Designing a nanobody against Cas2

How can one binder satisfy a surface that mixes aromatic rings, charged groups, greasy helix faces and exposed backbone? Rings need covering, while polar groups that give up water need new partners. The target posing this problem is the CRISPR-associated endonuclease Cas2 from Candidatus Nomurabacteria. All structures and binding outcomes here come from computation, and none is measured.

Target sequence: MKQPYWERATFTELIISHLLSCKSKSLQTKILRNLVEGRDKQKKQAFSQSLYRLKKQGFIKLIKDDIVLDHKKYINAKSTSTYFKKEENTDGVMVMFDIPEEKRKIRDWLRKQLKLWGFIMIQQSVWFGKGKLTDNFKNHLELLGIKKNIKIFSAVKIKI

Starting nanobody: QVQLVETGGGLVQAGGSLRLSCAASGNISRIVKMGWFRQAPGKQRELVAAINRFGITYYADSVKGRFTISRDNTKGSVYLQMNSLKPEDTAVYYCAAKVLISLTRPKDYWGRGTQVTVSS

Folding the sequences together gives this model.
Amino acid sequence: MKQPYWERATFTELIISHLLSCKSKSLQTKILRNLVEGRDKQKKQAFSQSLYRLKKQGFIKLIKDDIVLDHKKYINAKSTSTYFKKEENTDGVMVMFDIPEEKRKIRDWLRKQLKLWGFIMIQQSVWFGKGKLTDNFKNHLELLGIKKNIKIFSAVKIKI
Amino acid sequence: QVQLVETGGGLVQAGGSLRLSCAASGNISRIVKMGWFRQAPGKQRELVAAINRFGITYYADSVKGRFTISRDNTKGSVYLQMNSLKPEDTAVYYCAAKVLISLTRPKDYWGRGTQVTVSS
Repeated sequence: MKQPYWERATFTELIISHLLSCKSKSLQTKILRNLVEGRDKQKKQAFSQSLYRLKKQGFIKLIKDDIVLDHKKYINAKSTSTYFKKEENTDGVMVMFDIPEEKRKIRDWLRKQLKLWGFIMIQQSVWFGKGKLTDNFKNHLELLGIKKNIKIFSAVKIKI
Repeated sequence: QVQLVETGGGLVQAGGSLRLSCAASGNISRIVKMGWFRQAPGKQRELVAAINRFGITYYADSVKGRFTISRDNTKGSVYLQMNSLKPEDTAVYYCAAKVLISLTRPKDYWGRGTQVTVSS
């Protein structure tokens, strides 16, 4: 049983799990740095990058010396997990859209979801991500009235 | 400390479907990721599927496209939808959770397992 996904907990997973285990959803920065106590320089750098990435994505905030979970943003990302399933080792999906300006709020929502799911923007209105878009997502596009404005393809990004 | 209880196993004909459920109790806020392992007689226990708090999943190659792991919006539950079942899927299925027991140390917790039998 030597599957890397199972055997390794990422620093992002550890940081969020520690914050969720606390009643206040906040921790002093020094407590989280204990995750790398006695670790080599490369692991300390990886921890700092995970913390920076969580902050940049808006999942955490630094308030004085405390790191605080943005509970609402974390819950919103979980609630949309029924729309997209991230899968390592799978073919990707490409999402292309041309949503008219009068539906700008829906377009902004879609961009936010794609970013939250870890899609990368290939070019304007063309996004790529590893995983699977579910029928729940496709049905939601129809409910929003934008299903005809969106094209979805199975794709593999080929490194040249 | 985390306890895991599996339900939904049973006997099904090849091509059929089953949905396994796992309920976790105890210190569930410290769960890092959850998954399903299986062990057939005479074989090593293998990871079938896993999911973390961000919804990032893993699937063994033998089950890709047939099995779907999910977790509900309430913490501590994980599900495995198993479609297009084959006799080779016959095994005891174990729910597993990777849990922080201290600030830096994870520990794996296991359910008792549920039997899945696929007849041809």

Residues are numbered sequentially along each chain, without an antibody numbering scheme. Each step changes the template, meaning the best design so far, and is compared with it. At the outset, the binder's Lys33, Phe37, Leu47, Ala50, Ala96, Lys98 and Asp108 surround the target's Trp6.

1. What happens on changing arginine 53 to asparagine in CDR2? The change is predicted to be harmless, but brings no gain. The binder's Arg53 rests against the target's Leu20. Asparagine is shorter and uncharged, but this variant cannot be placed reliably, so its contacts are unknown. The template stays.

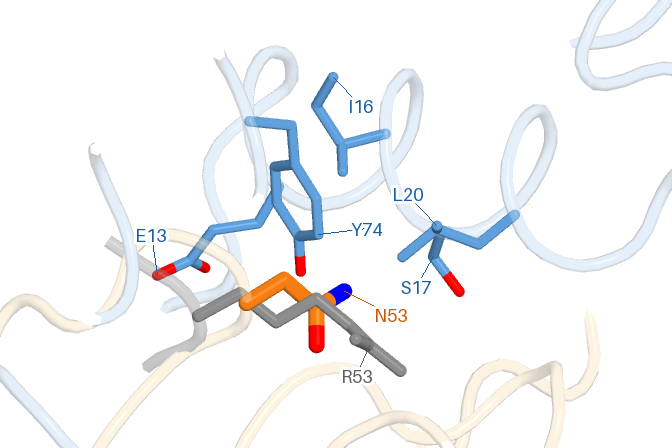
Arginine 53 to asparagine near target Glu13, Ile16, Ser17, Leu20 and Tyr74, with the old side chain gray, the new one orange and target residues blue. These views use one predicted model apiece and draw its polar contacts as dashes; the text counts only contacts that most of the models share.

2. How does the design respond to lysine 33 to valine in CDR1? Predicted affinity falls. The binder's Lys33 lies against the target's Tyr5 and Trp6, hydrogen-bonds to the backbone of Tyr5 and Arg8, and forms a salt bridge with Glu13. The variant's pose is uncertain, but valine has neither the reach nor the charged amine for these jobs, which probably explains the loss. Lysine stays.

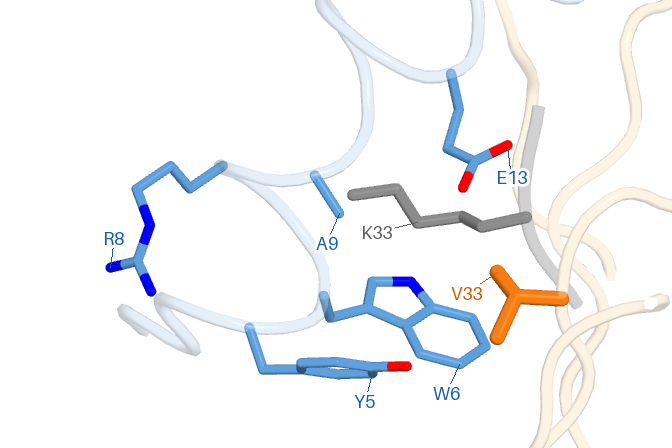
Lysine 33 to valine, with target Tyr5, Trp6, Arg8 and Glu13.

3. What follows from arginine 53 to isoleucine, phenylalanine 54 to tyrosine and glycine 55 to aspartate, all in CDR2? The design ranks about the same. In a shifted pose, the binder's Ile53 meets target Glu13, Ile16 and Ser17 in place of Leu20, and its backbone bonds to Tyr74. Binder Tyr54 keeps most of the old ring's neighbors, and Asp55 reaches target Lys78. CDR3 gains contacts with target Ala9 and Phe11 but gives up others with His18 and Leu35. Gains and losses may cancel, and nothing is kept.

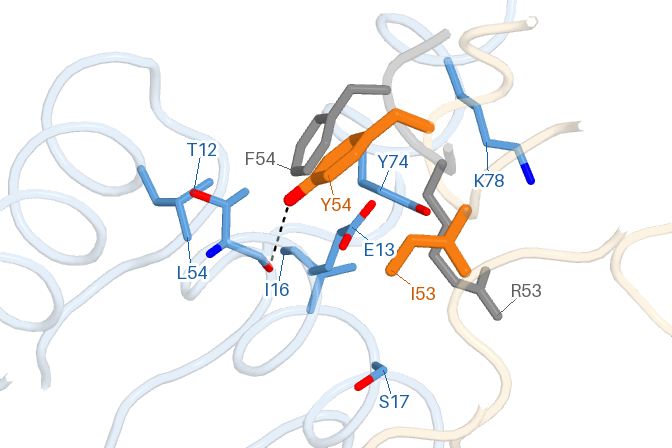
Phenylalanine 54 to tyrosine and arginine 53 to isoleucine, with target Thr12, Glu13, Ile16, Ser17 and Tyr74.

4. What comes of valine 32 to isoleucine in CDR1, with isoleucine 51 to methionine and tyrosine 59 to histidine in CDR2? Predicted affinity is essentially unchanged. In the template, the binder's Val32 touches target Glu13, Ile51 grazes target Tyr5, and Tyr59 has no lasting partner. With no dependable pose for the variant, contacts cannot explain the result. The template stands.

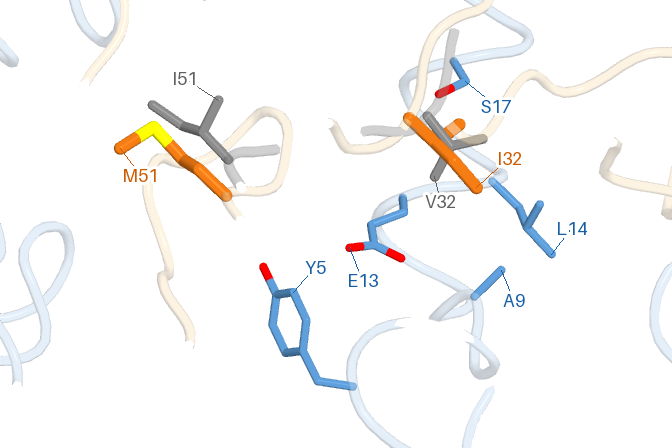
Valine 32 to isoleucine and isoleucine 51 to methionine, with target Tyr5, Ala9 and Glu13.

5. How does CDR2 take alanine 50 to phenylalanine, arginine 53 to phenylalanine and isoleucine 56 to aspartate? The set is predicted to be harmless, without being helpful. It adds bulk where binder Ala50 meets target Tyr5 and Trp6, a ring where Arg53 meets target Leu20, and a charge where the backbone of Ile56 bonds to target Tyr5. The pose is too uncertain to show how these fit, and none is adopted.

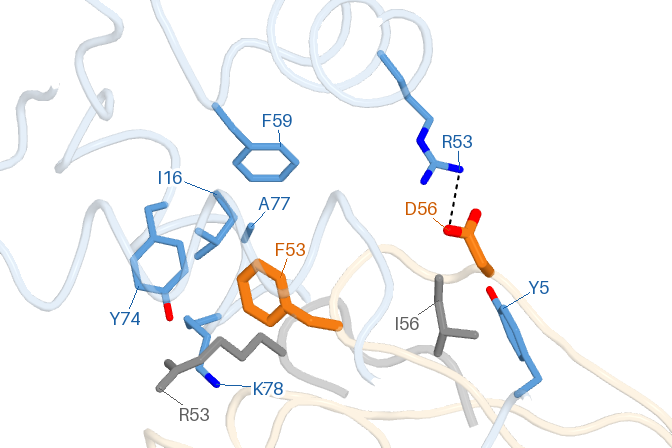
Arginine 53 to phenylalanine and isoleucine 56 to aspartate, with target Tyr5, Ile16, Phe59 and Tyr74.

6. What is the effect of arginine 30 to tyrosine in CDR1, arginine 53 to asparagine in CDR2 and leucine 103 to glycine in CDR3? The modelled interface improves. The binder shifts, and its Asn53 hydrogen-bonds to target Tyr74, while its Phe54 newly reaches target Leu54 and Phe59. Binder Tyr30 only brushes Ser21, which arginine lay against, and Gly103 gives up leucine's hold on target His18, Ile31 and Asn34. Releasing these contacts may let CDR2 settle better. Asn53 alone gave no gain in step 1, so credit goes to the combination, which becomes the template.

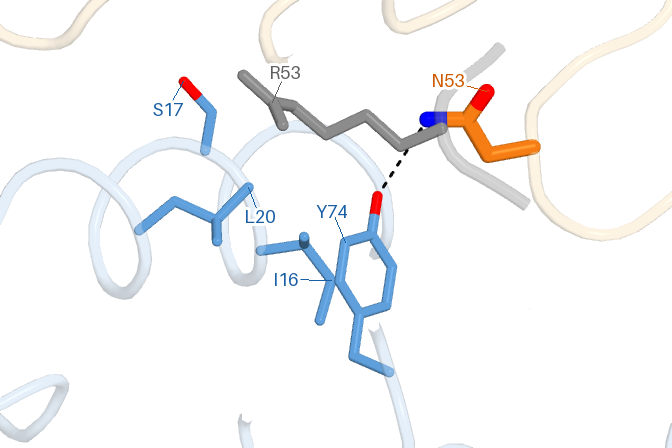
Arginine 53 to asparagine, with target Ile16, Ser17, Leu20 and Tyr74.

7. What does phenylalanine 54 to threonine do in CDR2? Predicted affinity rises sharply. The binder's ring sat among target Thr12, Ile16, Leu54, Phe59 and Tyr74. Threonine keeps only Phe59 and adds a bond from its backbone to target Lys78. The pose moves again: binder Ser29, Tyr30 and Asn52 settle against target Leu20, Ser21 and Glu13 respectively, while the bond from binder Asn53 to target Tyr74 and some CDR3 contacts disappear. A hydrophobic patch seems to invite a ring, but the smaller residue may let the whole binder seat better. Thr54 is carried forward.

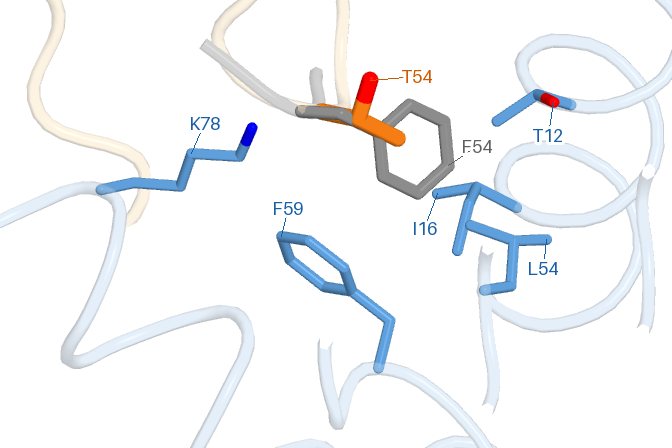
Phenylalanine 54 to threonine, with the old binder laid onto the new pose, near target Thr12, Ile16, Leu54, Phe59 and Lys78.

8. What results from tyrosine 30 to arginine in CDR1, glycine 55 to glutamine in CDR2, and threonine 104 to arginine and proline 106 to valine in CDR3? The modelled interface improves greatly. Where glycine hardly met target Lys78, binder Gln55 lies along Ala77, Lys78 and Ser79 and hydrogen-bonds to the backbone of Ala77 and Ser79. Binder position 104, previously without a steady partner, now reaches target Leu14, Val36 and Glu37, bonding to the backbone of Glu37. Long side chains with polar tips suit such exposed main chain. The backbones of binder Arg30 and Gly103 bond to target Ser17 and His18 respectively, while Val106 makes only slight contact. This step cannot apportion the credit, and all four changes enter the template.

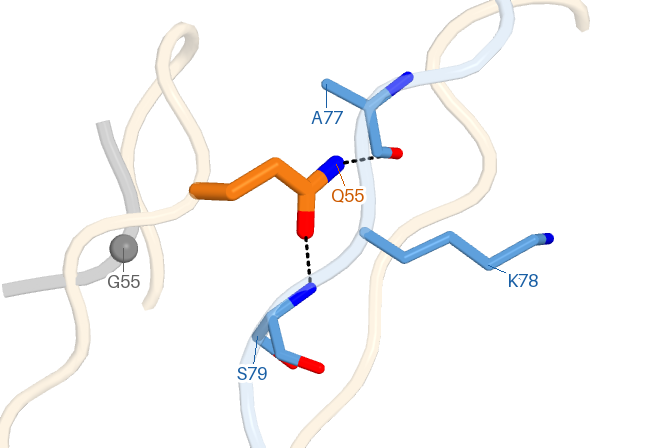
Glycine 55 to glutamine, with target Ala77, Lys78 and Ser79.

9. How do serine 29 to arginine and isoleucine 31 to aspartate in CDR1 fare with threonine 54 to arginine in CDR2? The design ranks worse. Binder Arg29 loosens serine's contact with target Leu20, and position 31 still only skims target Ser17. Binder Arg54 spreads over target Thr12, Ile16, Leu54 and Phe59 and hydrogen-bonds to Thr12 and Gln57. Bulk and charge in this largely nonpolar patch may cost more than the bonds return, though the CDR1 changes could also be responsible. The template is retained.

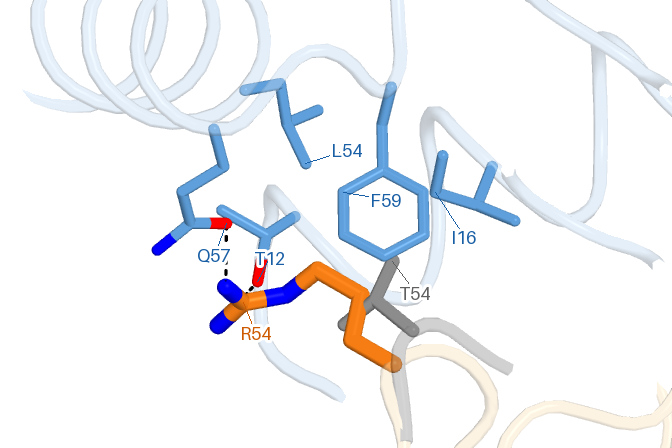
Threonine 54 to arginine, with target Thr12, Ile16, Leu54, Gln57 and Phe59.

10. What about arginine 30 to threonine in CDR1, glutamine 55 to histidine in CDR2, and glycine 103 to glutamine and arginine 104 to histidine in CDR3? Predicted affinity decreases. Binder Thr30 loses the backbone bond to target Ser17, His55 the bond to target Ser79, and His104 the bond to target Glu37. Binder Gln103 adds contact with target Leu35, and new bonds form elsewhere, but these apparently do not compensate. The set is dropped.

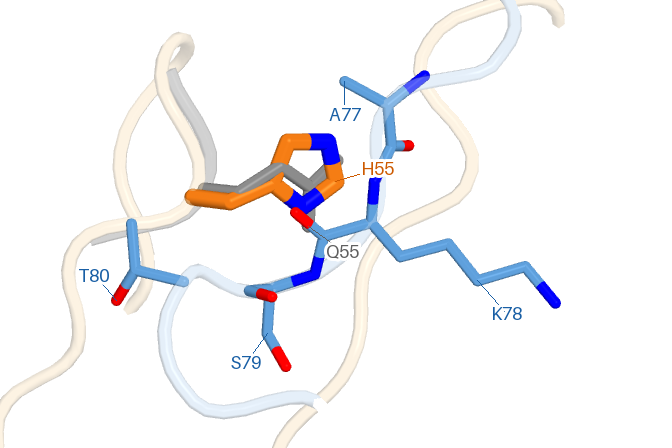
Glutamine 55 to histidine, with target Ala77, Lys78, Ser79 and Thr80.

11. What does glutamine 55 to glycine do on its own? The change is predicted to be harmful. The binder loses its bonds to the backbone of target Ala77 and Ser79, keeps only a glancing touch on Lys78, and shifts. This isolates one change from step 8 and shows that the glutamine contributes in the model. It stays.

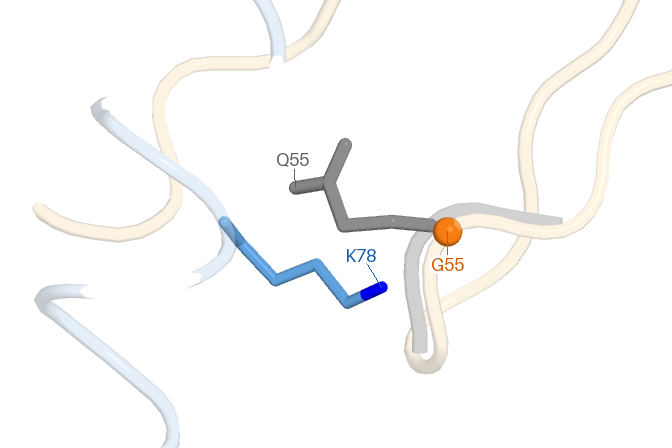
Glutamine 55 to glycine, with the old binder laid onto the new pose, beside target Lys78.

12. Where do isoleucine 51 to methionine, asparagine 52 to lysine and glutamine 55 to threonine in CDR2, plus glycine 103 to tyrosine in CDR3, leave the design? Predicted affinity falls steeply, and no trustworthy pose emerges. In the template, binder Asn52 hydrogen-bonds to target Glu13 and, through its backbone, to Tyr5. Lysine may be too long there, threonine too short to replace Gln55, or tyrosine too bulky beside target His18. Binder Ile51 had little contact to lose. The causes cannot be separated, and all four changes are discarded.

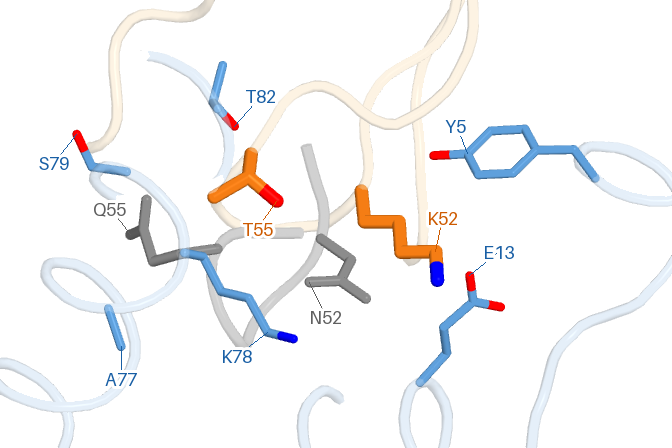
Glutamine 55 to threonine and asparagine 52 to lysine, with target Tyr5, Glu13, Ala77, Lys78 and Ser79.

13. What happens with glutamine 55 to glutamate? The modelled interface deteriorates. Binder Glu55 forms a salt bridge with target Lys78, but the bonds to Ala77 and Ser79 vanish, and in the shifted pose the framework's Asn73 leaves target Tyr74. Glutamate matches glutamine in size but its side chain cannot donate hydrogen bonds, so the amide seems worth more than an exposed charge pair. Glutamine remains.

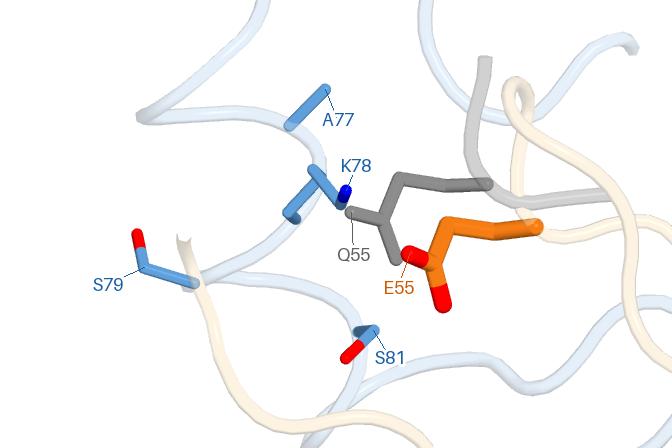
Glutamine 55 to glutamate, with target Ala77, Lys78, Ser79 and Ser81.

14. How does lysine 98 to glutamine in CDR3 compare? It ranks worse. Binder Gln98 still touches target Trp6 and bonds to its backbone, but no longer meets Glu7. Binder Lys33 and Asn52 also lose contacts with target Tyr5. Lysine's length and positive charge near the acidic Glu7 may help hold this region in place, and lysine is kept.

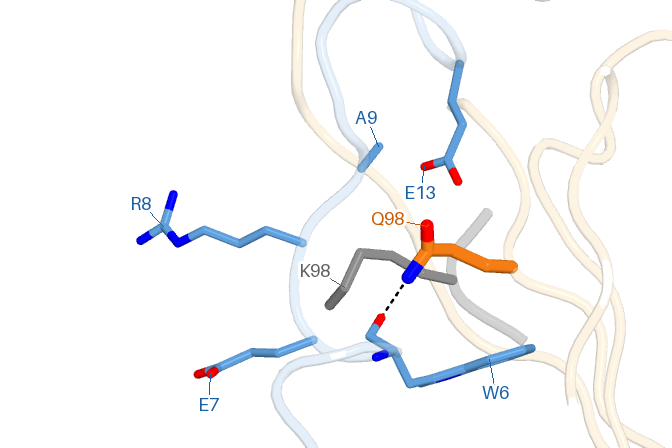
Lysine 98 to glutamine, with target Trp6, Glu7, Arg8 and Glu13.

15. What is the outcome of serine 29 to asparagine in CDR1, threonine 54 to isoleucine and glutamine 55 to glycine in CDR2, and arginine 104 to glycine in CDR3? Predicted affinity decreases. Binder Asn29 gains a bond to the backbone of target Leu20, and Ile54 covers target Thr12, Ile16, Leu54 and Phe59. The glycines, however, give up the bonds to target Ala77, Ser79 and Glu37. Losing Gln55 was enough for a decline in step 11, so the other changes cannot be judged individually. The template holds.

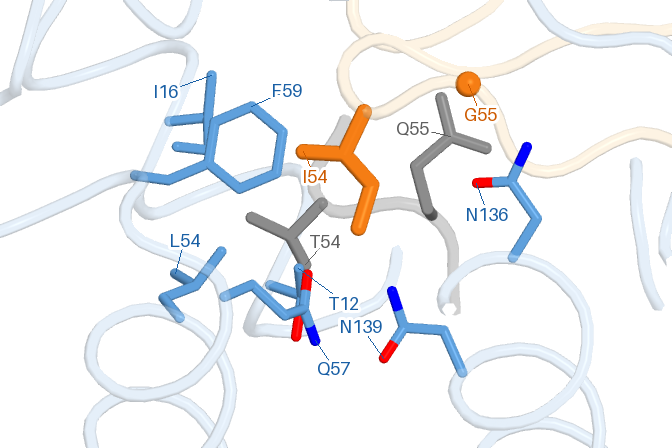
Threonine 54 to isoleucine and glutamine 55 to glycine, with target Thr12, Ile16, Leu54 and Phe59.

The best design overall is the one from step 8. It ranks far better than the start and has a confidently predicted interface, differing by Asn53, Thr54, Gln55, Gly103, Arg104 and Val106.

Final nanobody: QVQLVETGGGLVQAGGSLRLSCAASGNISRIVKMGWFRQAPGKQRELVAAINNTQITYYADSVKGRFTISRDNTKGSVYLQMNSLKPEDTAVYYCAAKVLISGRRVKDYWGRGTQVTVSS

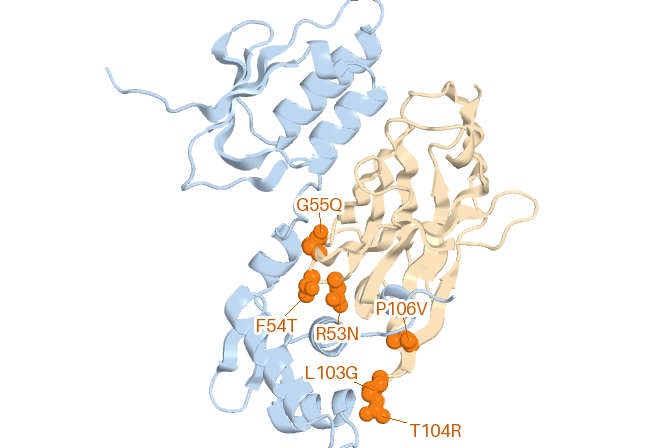
The whole final complex, with the target pale blue, the binder pale orange and the side chains that differ from the start as orange spheres.

What does this target want from a binder? The predictions favor keeping the cradle around its Tyr5 and Trp6, including long, positive lysines at binder positions 33 and 98, near its Glu13 and Glu7. They favor a small threonine at binder position 54 against target Phe59, and a glutamine amide at 55 for the backbone of target Ala77 and Ser79. Binder Arg30, Asn52, Asn53, Gly103 and Arg104 also carry contacts in the best model, although their support comes only from combined changes. The predictions argue against valine at binder position 33, glutamine at 98, phenylalanine at 54, and glycine or glutamate at 55. More broadly, they favor pairing with the target's exposed backbone over simply filling its hydrophobic patch with a larger side chain.